Q: How can a small protein grip a helical surface where aromatic and aliphatic side chains lie among charged ones? The target is an HTH merR-type domain-containing protein from Tetragenococcus.

Target sequence: MSYSIGELAKIVGMTVHGLRFYEKEGLVTPERQGKNRIYSEEDKKWIEFLIHMKETGMSIEDMKKYTELRQLEDPPVEELMQLYFYIEKRYKNS

Starting minibinder: MSYEEIAREAEEILKAMGLDPEVEEELLREIMREYRDKGKPLIVIVRDILDKKFKALANAKDPEERREIAMEVFALIELIIFLYIEEEEEEQ

Modelled complex:
Amino acid sequence: MSYSIGELAKIVGMTVHGLRFYEKEGLVTPERQGKNRIYSEEDKKWIEFLIHMKETGMSIEDMKKYTELRQLEDPPVEELMQLYFYIEKRYKNS
Amino acid sequence: MSYEEIAREAEEILKAMGLDPEVEEELLREIMREYRDKGKPLIVIVRDILDKKFKALANAKDPEERREIAMEVFALIELIIFLYIEEEEEEQ
Repeated sequence: MSYSIGELAKIVGMTVHGLRFYEKEGLVTPERQGKNRIYSEEDKKWIEFLIHMKETGMSIEDMKKYTELRQLEDPPVEELMQLYFYIEKRYKNS
Repeated sequence: MSYEEIAREAEEILKAMGLDPEVEEELLREIMREYRDKGKPLIVIVRDILDKKFKALANAKDPEERREIAMEVFALIELIIFLYIEEEEEEQ
């Protein structure tokens, strides 16, 4: 199943502008059909996760760091542990 | 959220990571068994399993093995974040 940007925005409760911002910041990379964005089911689940991260109080910069690590072929384990510890700390403070 | 709803959400998150189906099933089964048997919050159970995966990743040398462990680590972190949101309600 694939989604246009308008369909996905409605499903996940974001604006189209918000989804474009997420792409601009490198948080999601949908395929393109011409100028139109096509989001996969995997993209939808990933965006749902990003929304959860934001709900725990993570900043866009924290979300970008997580996204960058997730895309690495061999992420440095120490950086990943540090980010996870940071996420846990924010949850305990909220 | 019921045990069955939690199991369904955990399964969806793990499947989204593209793990080998047998690896996914074993991980989910261990998570839910430990949750049922130990009487601890699920997030504590998942965190303990994640700690083991961090150690395994730090020691693994084969690139394919390391990538699979890293995918498991991301899946477990994502499950923990989901559980943080669900655990904000206390039952009371």

A: It has to cover the greasy parts while accommodating the charges, and it does so mainly with helices 3 and 4. All structures and effects here are computed predictions, judged at the interface, and none is measured.

Q: Every substitution is in the binder. What does Arg47→Leu/Ile81→Gln do?

A: The design is predicted to bind worse. Leu47, in helix 3, trades a salt bridge with target Glu88 for contact with target Tyr91. Gln81, in helix 4, hydrogen-bonds to target Thr56 and keeps Phe49, but leaves His52 and Ile87. An amide may suit this largely nonpolar patch poorly. The starting design stays.

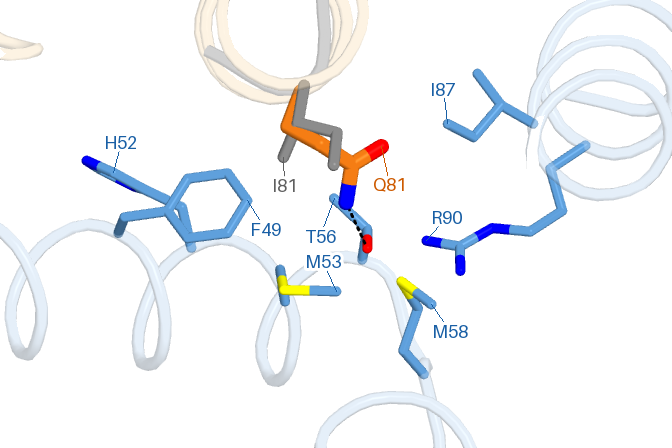
Ile81→Gln near target Phe49, His52, Thr56 and Ile87, with the old side chain gray, the new one orange and target residues blue. Each close-up shows one of several predicted models, with close polar atoms joined by dashes; the discussion ignores those that don't recur across predictions.

Q: What about Tyr84→Ile/Ile85→Val, in helix 4?

A: This is predicted to bind better and becomes the best design so far. Ile84 gives up the tyrosine's hydrogen bonds to target Glu88 and Tyr91, but still rests against Tyr91 and adds Thr56. Val85 keeps target His52 and adds Glu55. Compact branched side chains may fit more snugly here, though neither can be credited alone.

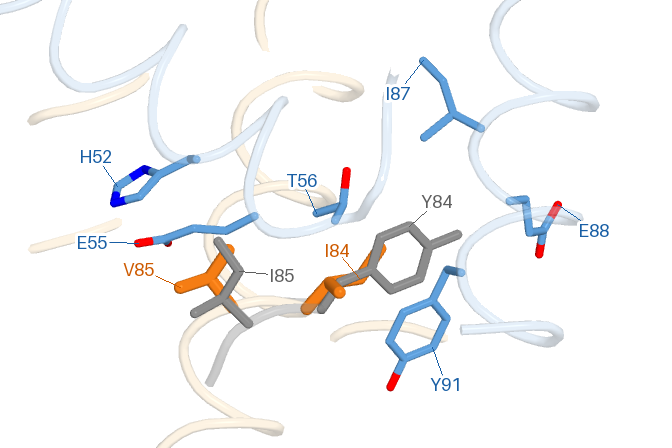
Tyr84→Ile/Ile85→Val beside target His52, Glu55, Thr56 and Tyr91.

Q: And Ala16→Tyr/Arg47→Leu on that design?

A: Predicted binding is about the same, so neither is kept. Ala16, in helix 1, only grazes target Arg70, whereas Tyr16 lies against target Lys45. Leu47 again swaps target Glu88 for Tyr91, which suggests that the salt bridge is replaceable.

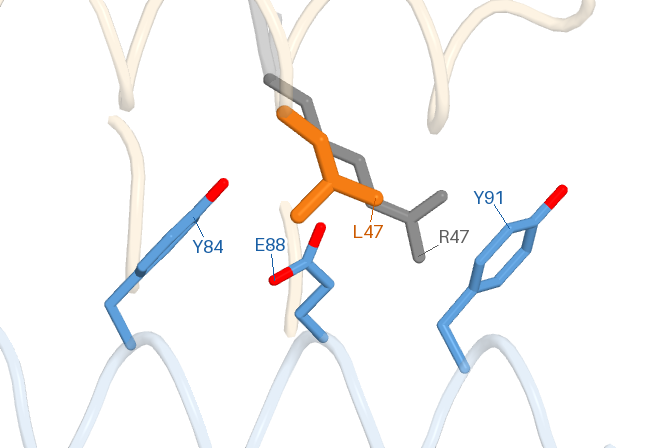
Arg47→Leu near target Tyr84, Glu88 and Tyr91.

Q: How does Phe54→Ile/Phe74→Met fare?

A: It is predicted to bind far worse and is dropped. In helix 3, Phe54 covers target Leu80, Met81 and Tyr84, while Ile54 reaches only Met81. In helix 4, Phe74 nestles among target Tyr66, Leu69, Arg70, Pro75 and Leu80. Met74 packs against just Arg70 and Leu80, with a backbone hydrogen bond to Tyr66. Losing either broad ring could be responsible.

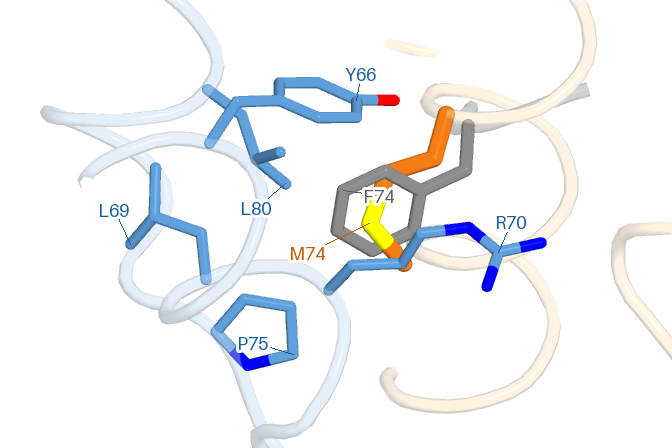
Phe74→Met among target Tyr66, Leu69, Arg70, Pro75 and Leu80.

Q: What happens with Met17→Ser/Phe54→Asn?

A: Predicted binding hardly changes, and the pair is left behind. In helix 1, Ser17 replaces packing against target Arg70 with a backbone hydrogen bond. Asn54, like isoleucine, touches only target Met81. That points to position 74 as the likelier cause of the previous loss.

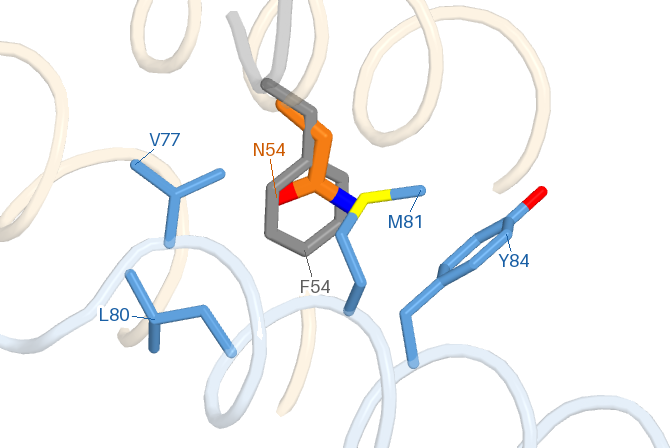
Phe54→Asn near target Leu80, Met81 and Tyr84.

Q: And Phe74→Gln/Ile81→Val?

A: The design is predicted to bind worse, so it is set aside. Gln74 retains target Arg70 and Leu80 but loses Tyr66, Leu69 and Pro75. Val81 keeps target Phe49, His52 and Met53 and adds Ile87, so the poorly filled pocket at binder position 74 is the more plausible cost.

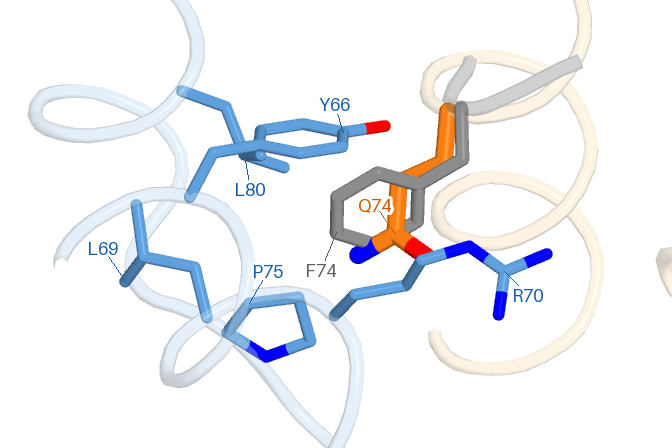
Phe74→Gln among target Tyr66, Leu69, Arg70, Pro75 and Leu80.

Q: What does Met17→Val/Phe74→Gln give?

A: It is predicted to bind far worse and is discarded. Of the ring's partners, Gln74 holds only target Arg70, which Val17 scarcely reaches. A new salt bridge from binder Glu12 to target Lys45 apparently cannot replace the nonpolar contact.

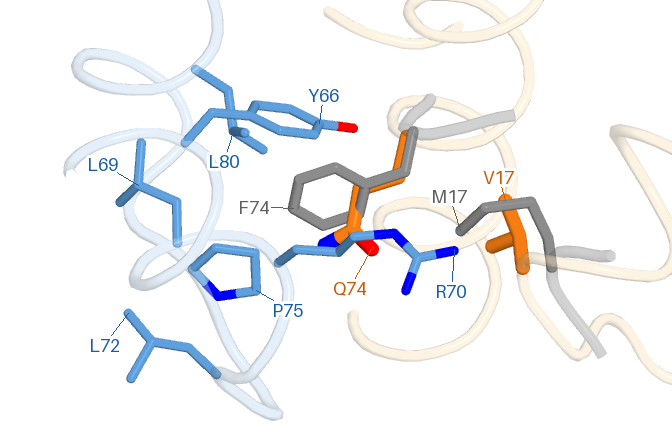
Met17→Val/Phe74→Gln near target Tyr66, Arg70 and Leu80.

Q: How about Phe74→Gln/Ile77→Thr?

A: This pair is predicted to bind far worse and is not kept. No reliable bound arrangement emerges, so the new contacts are unknown. Binder Ile77 sits a turn from Phe74, against target Tyr66, Leu80 and Tyr84, and making both polar probably undermines one continuous hydrophobic patch.

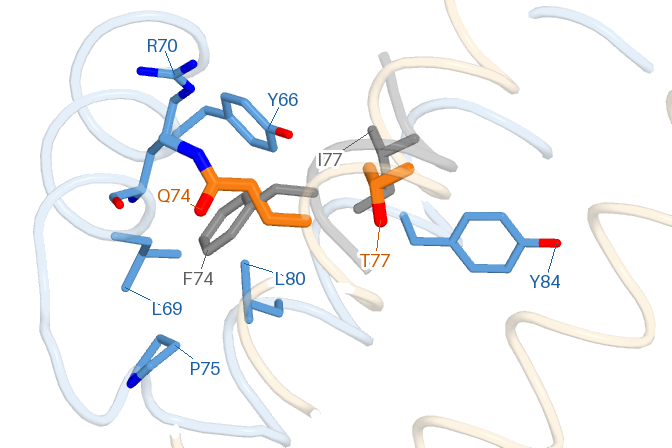
Phe74→Gln/Ile77→Thr with target Tyr66, Leu80 and Tyr84.

Q: What comes of Phe54→Tyr/Val85→Thr?

A: The result is predicted to bind worse and goes no further. Tyr54 touches only target Met81. Thr85 hydrogen-bonds to target His52 but leaves Glu55, and binder Ile84 loses target Thr56. Since Asn54 sheds the same contacts with little net effect, the hydroxyl at 85 may share the blame.

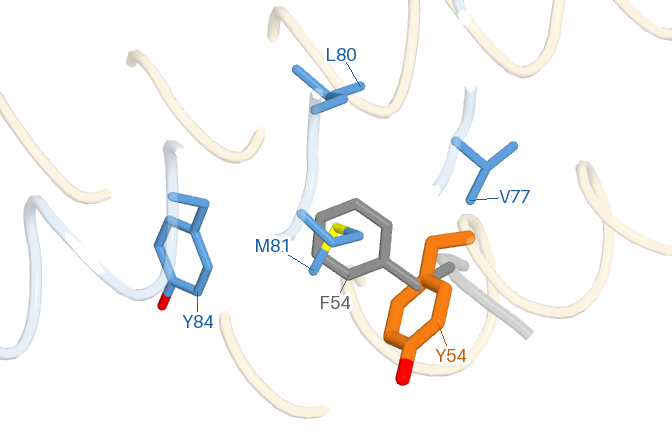
Phe54→Tyr near target Leu80, Met81 and Tyr84.

Q: And Ala16→Gly/Phe54→Trp?

A: Predicted binding stays level, and the best design so far stands. Trp54 covers target Leu80, Met81 and Tyr84 just as phenylalanine does, so the larger ring seems tolerated without benefit. Gly16 merely brushes target Lys45.

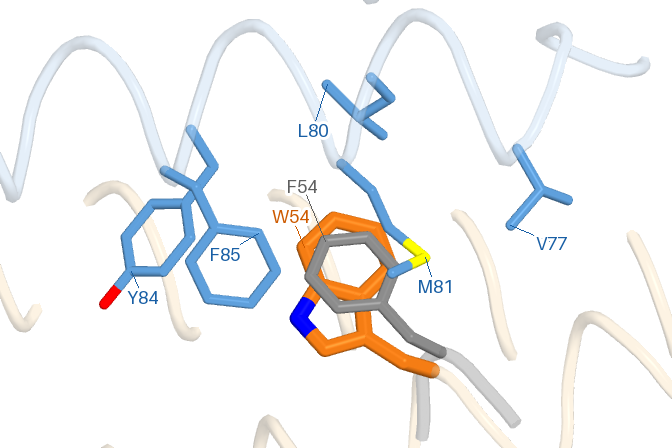
Phe54→Trp beside target Leu80, Met81, Tyr84 and Phe85.

Q: What does Arg66→Lys/Phe74→Leu do?

A: It is predicted to bind far worse and is dropped. The complex is too uncertain to read contacts from. Binder Arg66, in helix 4, pairs with Asp74 in a target loop, and lysine preserves that charge. Suspicion therefore falls on Leu74, which is hydrophobic but lacks the ring's breadth.

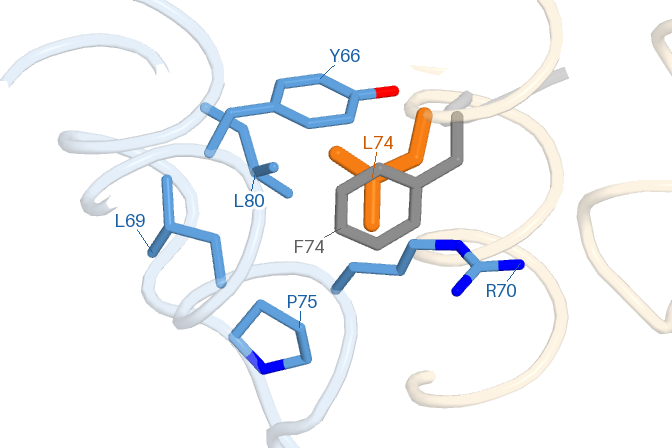
Phe74→Leu with target Tyr66, Leu69, Arg70, Pro75 and Leu80.

Q: How does Arg67→Glu/Val73→His turn out?

A: The design is predicted to bind far worse, so both are discarded. Position 67, in helix 4, skims target Glu73 either way, but now carries the same charge. His73 still meets target Leu80, while binder Ile77 loses target Leu80 and Tyr84. A bulkier, polar ring may disturb its neighbors, and repulsion could contribute.

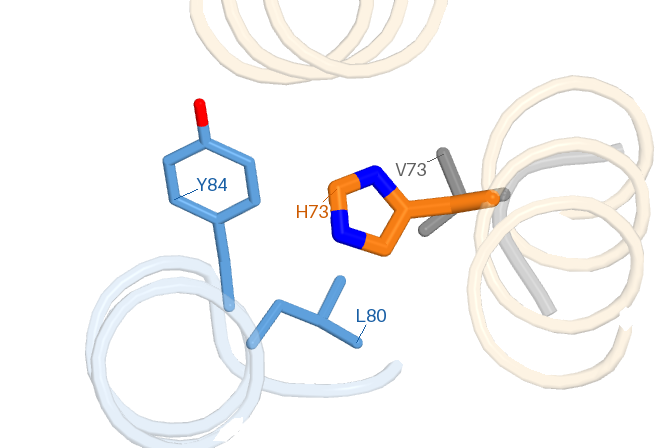
Val73→His beside target Leu80 and Tyr84.

Q: What about Arg67→Gly/Ile77→Val?

A: This is predicted to bind worse and is set aside. Val77, one carbon shorter, keeps target Tyr66 and Tyr84 but misses Leu80. Gly67 loses the faint contact with target Glu73 and may also loosen the helix.

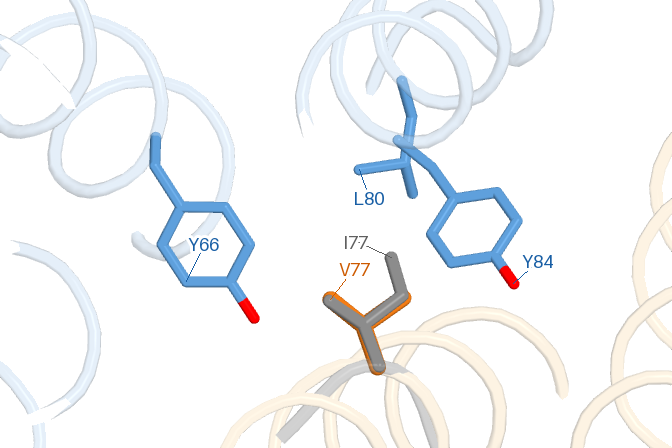
Ile77→Val near target Tyr66, Leu80 and Tyr84.

Q: And Ile77→Arg/Glu78→His?

A: The pair is predicted to bind far worse and is not kept. Its placement on the target cannot be trusted. Arg77 brings charge to a hydrophobic position, and His78 replaces a glutamate that lies against target Phe49, hydrogen-bonds to Tyr66 and forms a salt bridge with Arg70. Either could be costly.

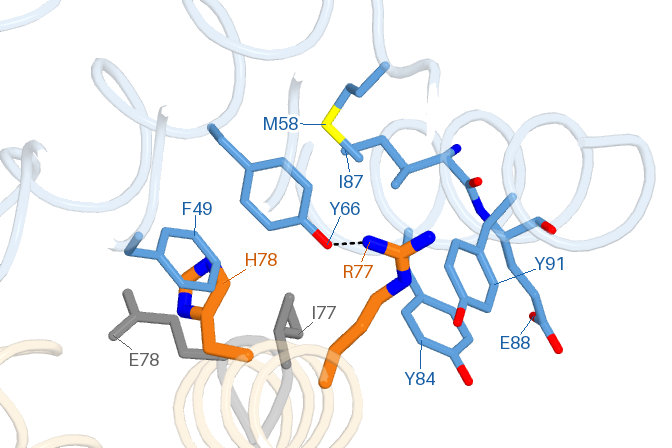
Ile77→Arg/Glu78→His with target Phe49, Tyr66 and Tyr84.

Q: What happens with Arg66→Lys/Arg67→Tyr?

A: The design is predicted to bind worse and is left behind. Lys66 keeps the salt bridge to target Asp74, and Tyr67, like arginine, only skims target Glu73. Binder Met17 loses target Arg70, but the contacts offer no clear explanation.

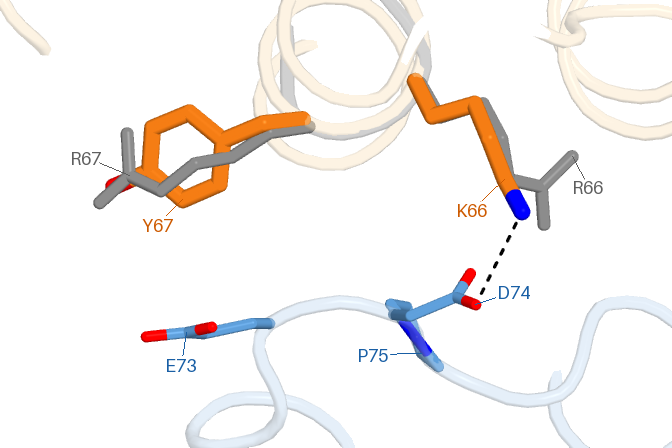
Arg66→Lys/Arg67→Tyr beside target Glu73, Asp74 and Pro75.

Q: How does Asp51→Arg/Glu88→Lys fare?

A: It is predicted to bind better and becomes the best design so far. In helix 3, Asp51 has no lasting target contact, whereas Arg51 forms a salt bridge with target Glu88, despite nearby target Lys92. In helix 4, Lys88 hydrogen-bonds to the backbone of target Glu55, which the glutamate hardly reaches. Both reversals plausibly complement acidic target residues.

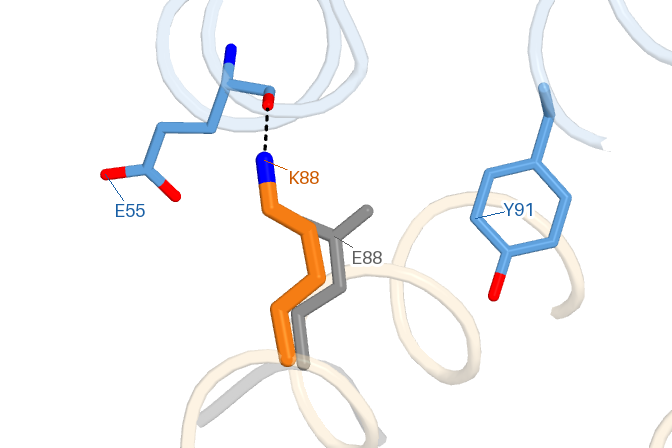
Glu88→Lys near target Glu55 and Tyr91.

Q: And Arg47→Met/Phe82→Ile on top of that?

A: This step is predicted to bind better and is carried forward. Met47 lies against target Glu88 and Tyr91, giving up a salt bridge but also a like-charge encounter with target Lys92. With binder Arg51 already pairing with target Glu88, a second arginine may be redundant. Ile82, in helix 4, just reaches target His52, where phenylalanine has no steady contact, so its share is unclear.

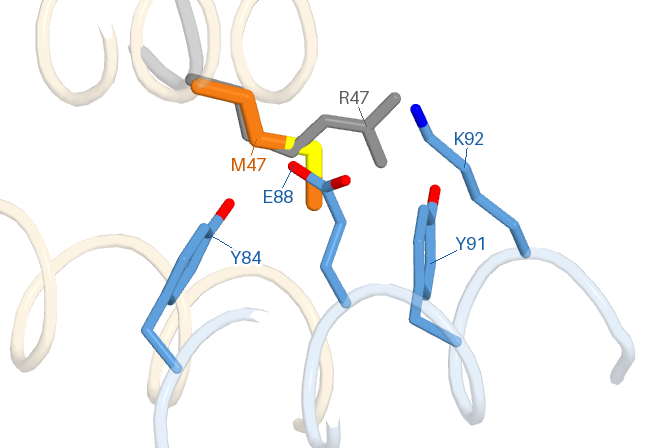
Arg47→Met near target Tyr84, Glu88, Tyr91 and Lys92.

Q: Which design is best overall?

A: The one carrying Arg47→Met/Asp51→Arg/Phe82→Ile/Tyr84→Ile/Ile85→Val/Glu88→Lys. It is predicted to bind far better than the start, with a confidently modelled interface.

Final sequence: MSYEEIAREAEEILKAMGLDPEVEEELLREIMREYRDKGKPLIVIVMDILRKKFKALANAKDPEERREIAMEVFALIELIIILIVEEKEEEQ

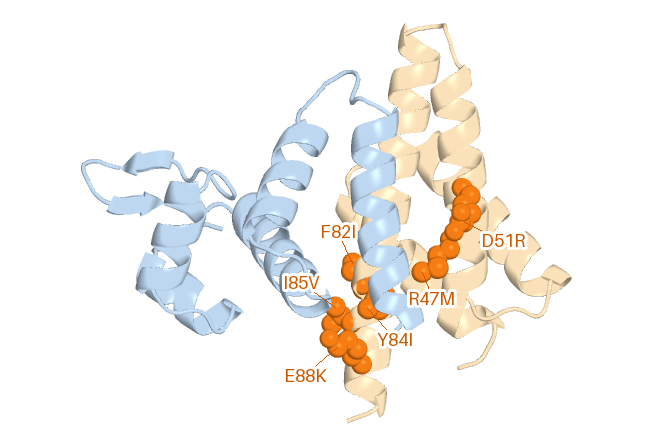
The final complex, with the target pale blue, the binder pale orange and side chains that differ from the start as orange spheres.

Q: What does this target want from a binder?

A: The predictions favor a hydrophobic stripe on helix 4: Phe74 in the pocket framed by target Tyr66, Leu69, Arg70, Pro75 and Leu80, with Val73, Ile77 and Ile81 alongside and compact Ile84 and Val85 beyond. On helix 3 they favor Met47 against target Tyr91, while position 54 is more forgiving.

Around that stripe, the favored design pairs binder Arg51 with target Glu88, Arg66 with target Asp74, Glu78 with target Tyr66 and Arg70, and Lys88 with the backbone of target Glu55. It also retains Arg67 beside the target's acidic loop.

Because substitutions come in pairs, individual roles remain inferences. The predictions argue most consistently against replacing the ring at 74, and also against shortening Ile77 or putting polar side chains into the stripe, even when they gain a hydrogen bond.